# Substitutions in a minibinder against a MADF domain-containing protein

The target is a MADF domain-containing protein from Neoptera: MTQRLWLAEFIELYRNEPCLWQNKSKEYHDRERKSAAYKVLLEKIKEIDSTATIDTVKNKINTLRCTFKKEVLKVKSSQRSGSGKDDIYIPKLWYYDLLQFLTDQEVPRSSRSNISKDDEETNDVSK

The starting design is a helical minibinder of 65 residues: GDMEEAIQKFYEEAEELFEYLSKNGTDDDLWEAFDKAIDIFVEKFGVEPAIDAVDELFDILKKFL

In silico complex, binder last:
């Protein structure tokens, strides 16, 4: 239970640092803002691991994003089959809803005409 | 079969890209490549095999972090 509270607080701190996840923003390319944001999260991790480094923070974030992406794919897989209404996957990840900001991205794809590289949209939580 | 061979080749190509970016780019470049690789994987092989591919590509990516 204490670990769940700590993780929920860590995720909230992460959400409050858009430069670490809002890749369409100018802040996403700001090295000084990113460095400051990582330090905020580092202090949070040091509550449970006094030897943590910035790499520890990056690894934690990346694991969260990875695990979340798998749950999103499980939901999509169940929807794409379309075979059974009762077969829709219900996310089992208890912090799934806390990470929804990673998918709440305002990208008006229908209005974009400048596709110079990939026209694929990554699962980007910014905008 | 042919599909498993295509998936293995995909992982090999992803590893080459991740290695290149580890030497010539940033950690952000690596994570963007990881995300794009998953999207491309979904397009080529479908959503269901992509669930496992997330784990495989992450294990590969960790080599360069």
């Amino acid at each position: 239970m204490t670990q769940r509270l700590w993780l929920a607080e860590f995720i909230e701190l992460y959400r409050n640092e858009p430069c670490l996840w809002q890749n369409k923003s100018k802040e996403y390319h700001d090295r000084e803002r990113k460095s400051a944001a990582y330090k905020v999260l580092l202090e949070k991790i040091k509550e449970i691991d006094s030897t943590a480094t910035i790499d520890t923070v990056k690894n934690k974030i990346n694991t969260l994003r990875c695990t979340f992406k798998k749950e999103v794919l499980k939901v999509k897989s169940s929807q794409r089959s379309g075979s059974g209404k009762d077969d829709i996957y219900i996310p089992k990840l208890w912090y799934y809803d806390l990470l929804q900001f990673l998918t709440d991205q305002e990208v008006p794809r229908s209005s974009r005409s400048n596709i110079s590289k990939d026209d694929e949209e990554t699962n980007d939580v910014s905008k | 079969g042919d599909m498993e061979e295509a998936i293995q080749k995909f992982y090999e190509e992803a590893e080459e890209l991740f290695e290149y970016l580890s030497k010539n780019g940033t950690d952000d470049d690596l994570w963007e490549a990881f995300d794009k690789a998953i999207d491309i994987f979904v397009e080529k092989f479908g959503v269901e095999p992509a669930i496992d591919a997330v784990d495989e590509l992450f294990d590969i990516l960790k080599k360069f972090l």

The site is a helical surface running roughly from target D55 to S77. It is rich in lysines, including K58, K69, K70, K74 and K76, with N59, N62, C66 and L73 set among them. The binder meets it with helices 2 and 3.

Every structure and outcome here reflects how a structure prediction model sees the interface, and none is a laboratory measurement. Each step is compared with the parent, the best design up to that point.

## 1. V47G

V47G, in binder helix 3, ranks lower than the parent. The valine rests against target L73, K76 and S77 at one end of the site, and with glycine the binder can no longer be placed reliably. Glycine removes the side chain and loosens a helical backbone, so either effect could account for the drop. V47 stays.

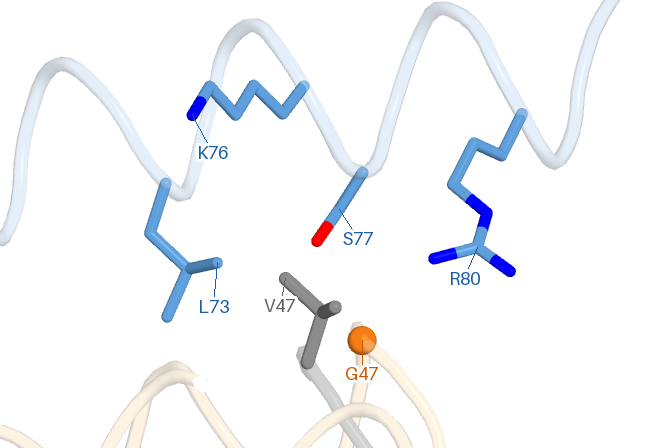
V47G beside target L73, K76, S77 and R80, with the old side chain in gray, the new residue in orange and target residues in blue. Only one of the repeated predictions is pictured each time, with dashes for its possible hydrogen bonds; some don't hold up in repeat predictions, and the text doesn't count them.

## 2. E32Y and A50S

Together, E32Y in helix 2 and A50S in helix 3 are computed to be strongly unfavorable. In the parent, E32 only grazes target Y28 and A50 only grazes target L73, while the variant's binding mode is uncertain. Such light contacts do not explain so large a loss, and neither substitution can be singled out. Both are dropped.

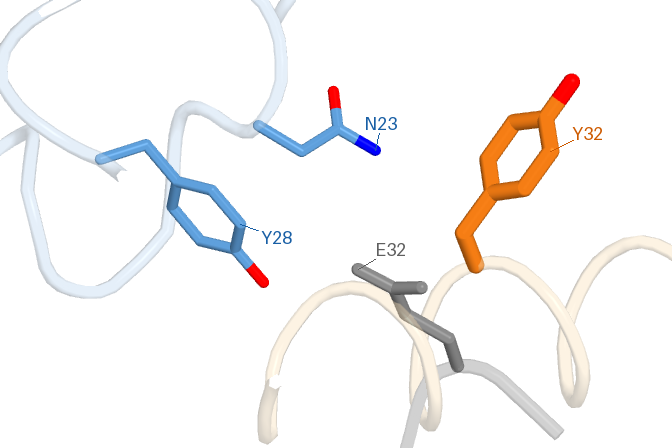
E32Y with target N23 and Y28.

## 3. W31L and V54W

The variant carrying W31L in helix 2 and V54W in helix 3 ranks far lower. Binder W31 lies against target N62 and hydrogen-bonds to it, while V54 contacts target K70. Leucine gives up the ring and its hydrogen-bond donor, and tryptophan at 54 adds considerable bulk. No dependable complex emerges to show which matters more, and the parent is kept.

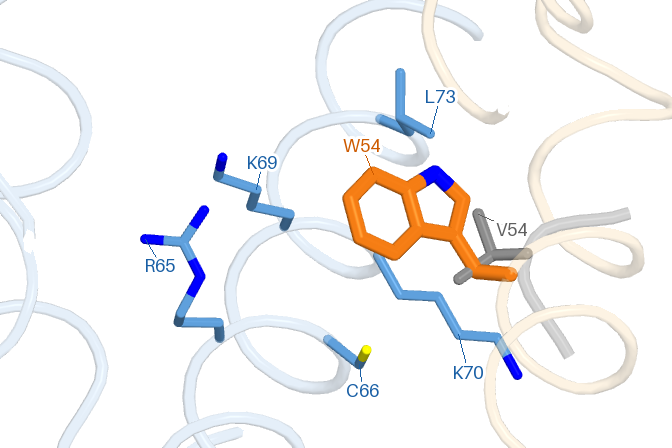
V54W with target R65, C66, K69, K70 and L73.

## 4. F34L

F34L, in helix 2, ranks higher and becomes the parent. Phenylalanine presses on target C66, whereas leucine just brushes it. Nearby, binder D35 trades its salt bridge with target R65 for one with K69, and binder D28 gains a hydrogen bond to target Y38. Binder D27 also comes close to a like charge, target D55.

The smaller side chain may let helix 2 settle more comfortably while keeping the position hydrophobic.

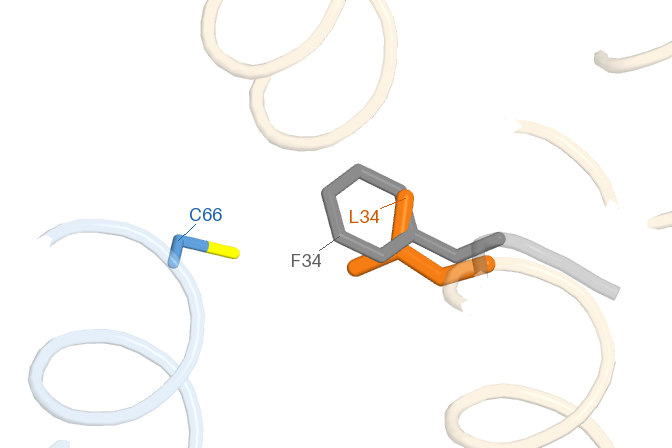
F34L next to target C66.

## 5. I51L

With I51L in helix 3, the design ranks far lower. Isoleucine sits against target L73 and K74, and the leucine variant finds no convincing placement. The two residues are the same size, so shape is the likely cause: isoleucine branches at the beta carbon, next to the backbone, and leucine one carbon farther out. I51 is retained.

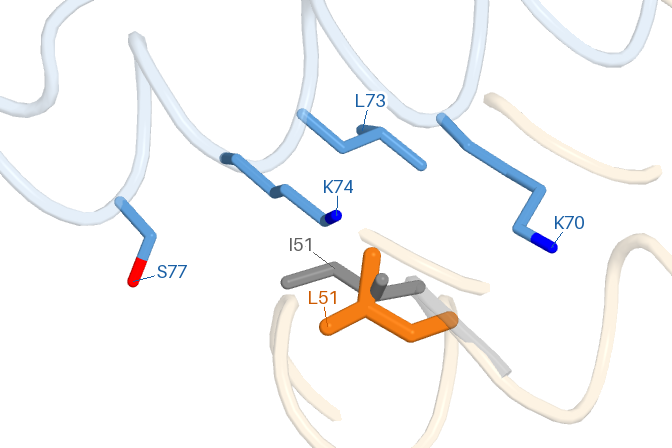
I51L among target K70, L73, K74 and S77.

## 6. K36R and F58L

Pairing K36R in helix 2 with F58L in helix 3 is computed to be favorable, and both are carried forward. Position 36 has no consistent target contact before or after. F58 lies across target N62, T63 and C66, but L58 holds none of these steadily in this prediction. The binder shifts, losing the hydrogen bond from its D28 to target Y38 and a contact between its V54 and target C66.

Lost contacts do not by themselves explain a gain. Removing a second aromatic ring near target C66 may relieve crowding, although the effect of F58L cannot be separated from that of K36R.

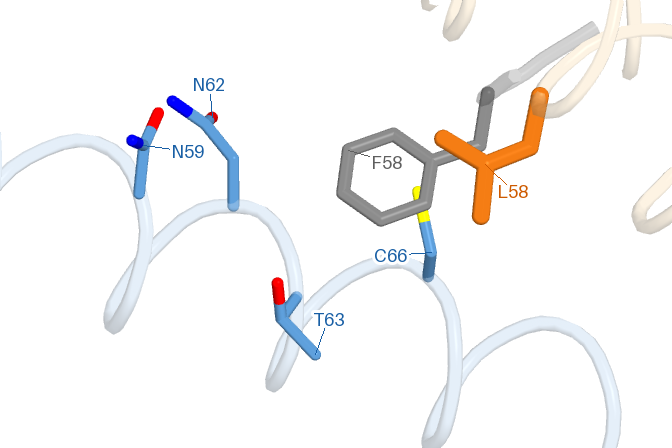
F58L with target N59, N62, T63 and C66.

## 7. D27I

D27I, near the start of helix 2, ranks far higher and gives the new parent. The aspartate has no stable partner on the target, whereas isoleucine packs against target D55. Its neighbors engage too: binder D28 now leans on target K58, and W31 gains both packing and a hydrogen bond with target N59. A hydrogen bond from binder E32 to target Y28 is lost.

A plausible reading is that replacing a negative charge near target D55 with a nonpolar surface helps this end of the helix seat itself.

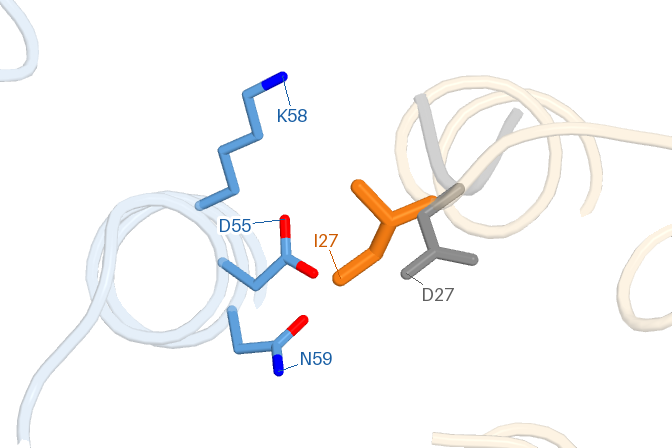
D27I with target D55, K58 and N59.

## 8. I27K

At the same position, I27K ranks lower. Lysine forms a salt bridge with target D55 in place of the isoleucine packing, but that apparently does not compensate. Exposed salt bridges compete with water, and the new positive charge is also in the neighborhood of target K58. With both aspartate and lysine below isoleucine, the position seems to prefer a nonpolar side chain. I27 stays.

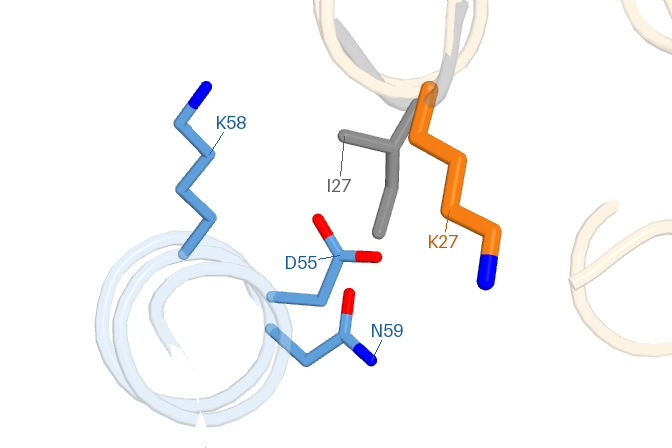
I27K with target D55, K58 and N59.

## 9. V47I and I51V

Making V47I and I51V together in helix 3 leaves the ranking about the same. I47 keeps target K76 and S77, loses L73 and reaches R80. V51 touches target K70, L73 and K74, just as isoleucine does. This patch appears to tolerate small changes of size among beta-branched residues, and the parent is unchanged.

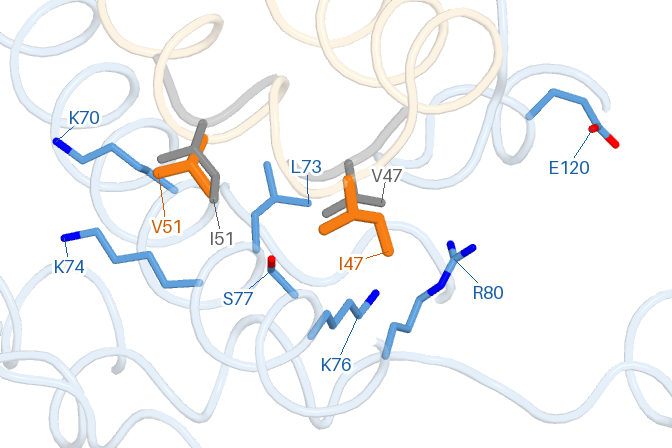
V47I and I51V with target K70, L73, K74, K76, S77, R80 and E120.

## 10. V54W

V54W on its own is computed to be strongly unfavorable. Valine contacts only target K70, while tryptophan spreads over C66, K69, K70 and L73 and hydrogen-bonds to the C66 backbone. Binder I27 and W31 pick up contacts as well. However, binder I38 loses target K69, and V47 loses target K76 and S77.

The large ring probably acts as a wedge, making its own contacts at the expense of packing farther along the site. It could also have contributed to the drop in step 3, though that parent was different. V54 is kept.

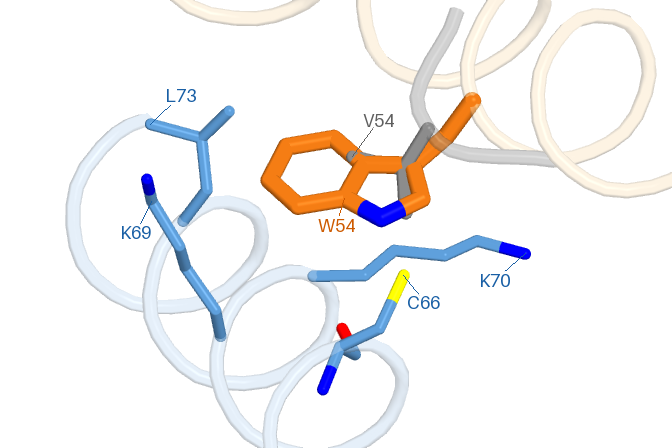
V54W with target C66, K69, K70 and L73.

## 11. I51V

Taken alone, I51V ranks level with the parent and is not adopted. Valine preserves the contacts with target K70, L73 and K74, so isoleucine's extra methyl group seems dispensable. Set beside the leucine result on an earlier parent, this suggests that beta branching matters more than volume here.

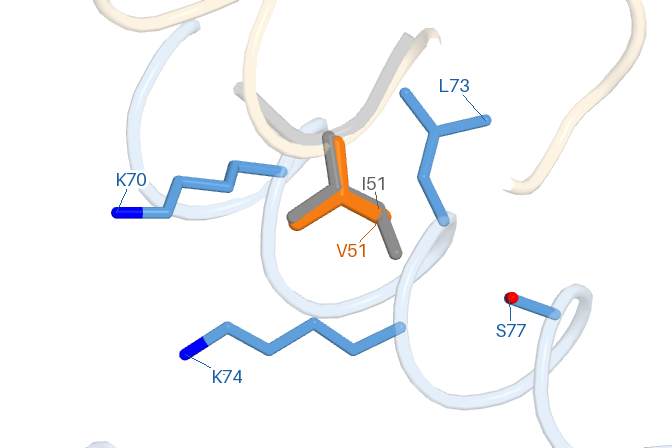
I51V among target K70, L73, K74 and S77.

## 12. W31T

W31T, in helix 2, is computed to be unfavorable. Tryptophan covers target N59 and N62 and hydrogen-bonds to N59. Threonine instead hydrogen-bonds to N62 and touches R65 as the binder moves. Binder I27 slides from target D55 to K58, D28 gives up packing on K58 and gains polar contacts with target K34 and Y38, and D35 loses its salt bridge to target K69.

The broad indole ring seems to hold helix 2 in register in a way that a small polar group cannot. W31 remains.

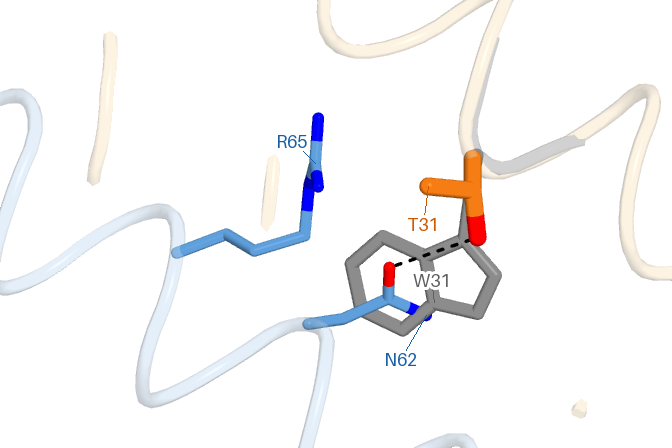
W31T with target N62 and R65, the old binder superimposed on the new pose.

## 13. I27L

I27L makes no appreciable difference to the ranking, so isoleucine stays. Leucine keeps the contact with target D55 and adds one with K58. Unlike binder position 51, this position accepts either branching pattern, consistent with a general preference for an aliphatic side chain.

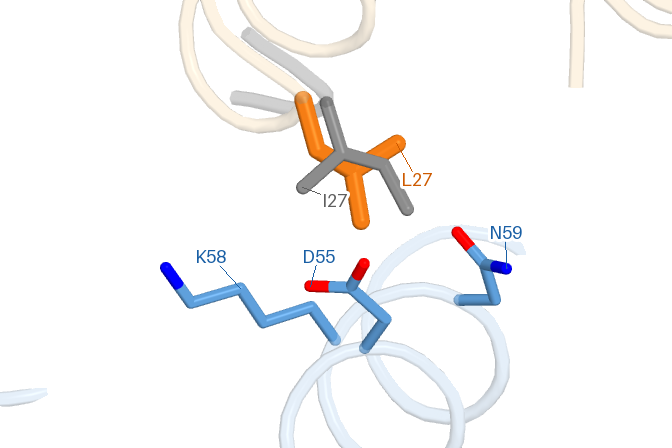
I27L with target D55, K58 and N59.

## 14. W31N

The W31N variant ranks far lower and is set aside. Asparagine still touches target N62, but both the packing and the hydrogen bond with N59 disappear. The binder shifts again, and its D28 stops packing against target K58. New contacts form from binder I27, D28 and D35 to target K58, Y38 and R65, respectively.

As with threonine, the ability to hydrogen-bond appears to be no replacement for tryptophan's reach and flat surface.

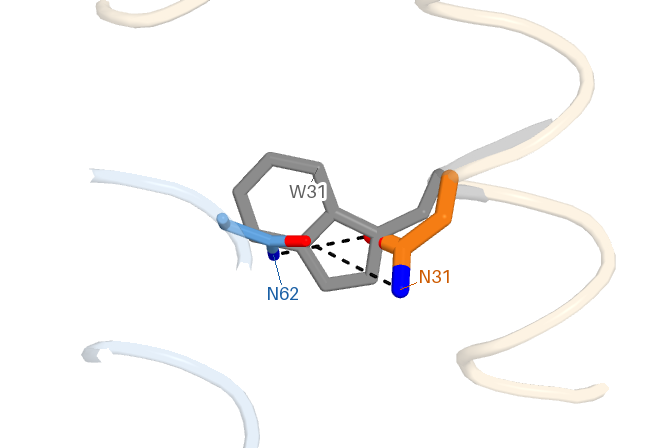
W31N with target N62, the old binder superimposed on the new pose.

## 15. E48K

The charge reversal E48K, in helix 3, is computed to be neutral. Glutamate and lysine both merely skim target S77, so the position is probably too peripheral for its charge to count, even beside a basic surface. The parent keeps E48.

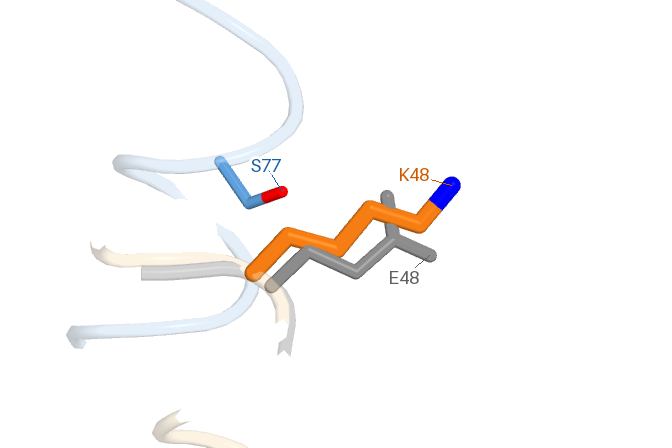
E48K near target S77.

## 16. S22A

S22A, in helix 1, ranks about even with the parent and is not carried forward. Neither residue makes a lasting contact with the target, which fits a mild change away from the binding face.

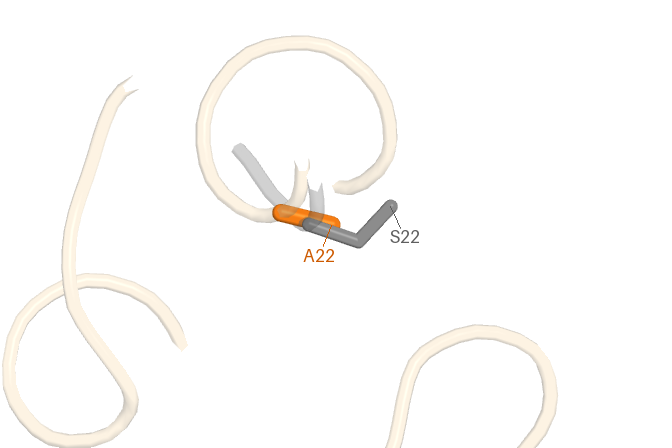
S22A, with no target residue near enough to be drawn.

## 17. D28A and D35V

Combining D28A and D35V in helix 2 ranks far lower. Binder D28 packs against and forms a salt bridge with target K58, and D35 pairs with target K69. Neither replacement engages the target, and new contacts from binder W31 and L34 to target C66 do not make up the difference.

Lost charge pairing is the likely cause, although valine's weak preference for helices may contribute. The share of each substitution is unknown, and both aspartates stay.

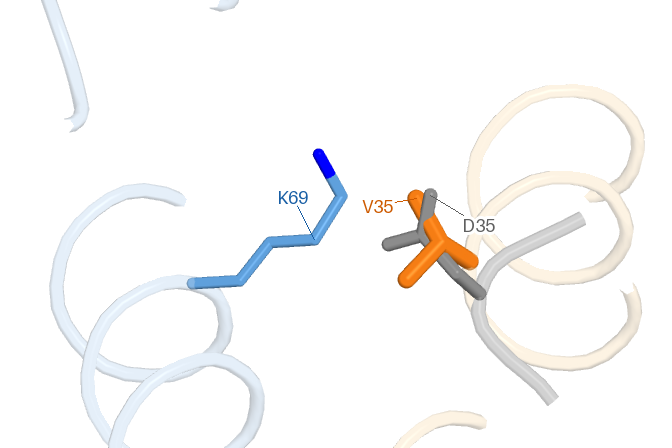
D35V with target K69.

## The final design and what the target wants

The best design is the one from step 7, which carries D27I, F34L, K36R and F58L: GDMEEAIQKFYEEAEELFEYLSKNGTIDDLWEALDRAIDIFVEKFGVEPAIDAVDELLDILKKFL

It ranks far higher than the start, and its interface is predicted with confidence.

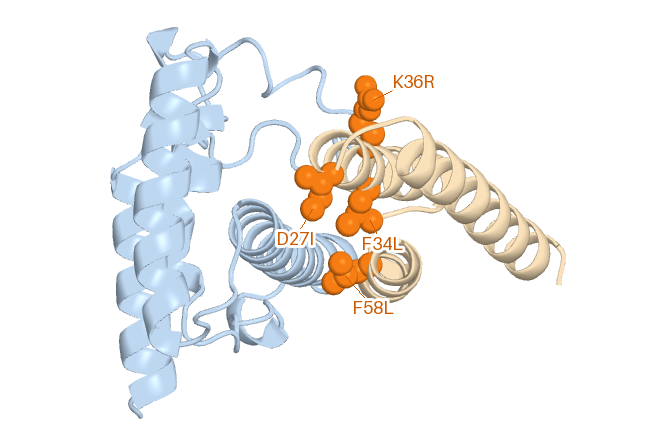
The final complex, with the target in pale blue, the binder in pale orange and side chains that differ from the start as orange spheres.

On binder helix 2, the predictions favor isoleucine or leucine at 27, against target D55, and tryptophan at 31, across target N59 and N62. They also favor acidic residues facing the target's lysines, with binder D28 pairing with K58 and D35 with K69, although these two are tested only together. The final model adds salt bridges from binder D39 to target K69 and from binder D55 to target K70, along with packing of binder I38 on target K69. None of those three positions is varied.

On helix 3, compact beta-branched side chains are favored: valine or isoleucine at 47 and 51, over the target stretch from K70 to S77, and valine at 54, against target K70. Near target C66, leucine ranks above phenylalanine at binder position 34. The same may hold at 58, where leucine contacts C66 in the final model, but that evidence is shared with K36R.

The predictions argue against a charge at binder position 27, a small polar residue at 31, glycine at 47, leucine at 51, tryptophan at 54, the E32Y and A50S pair, and removing the aspartates at 28 and 35 together. Across this site, they favor side chains that fit and preserve their neighbors' packing over those that simply add contacts.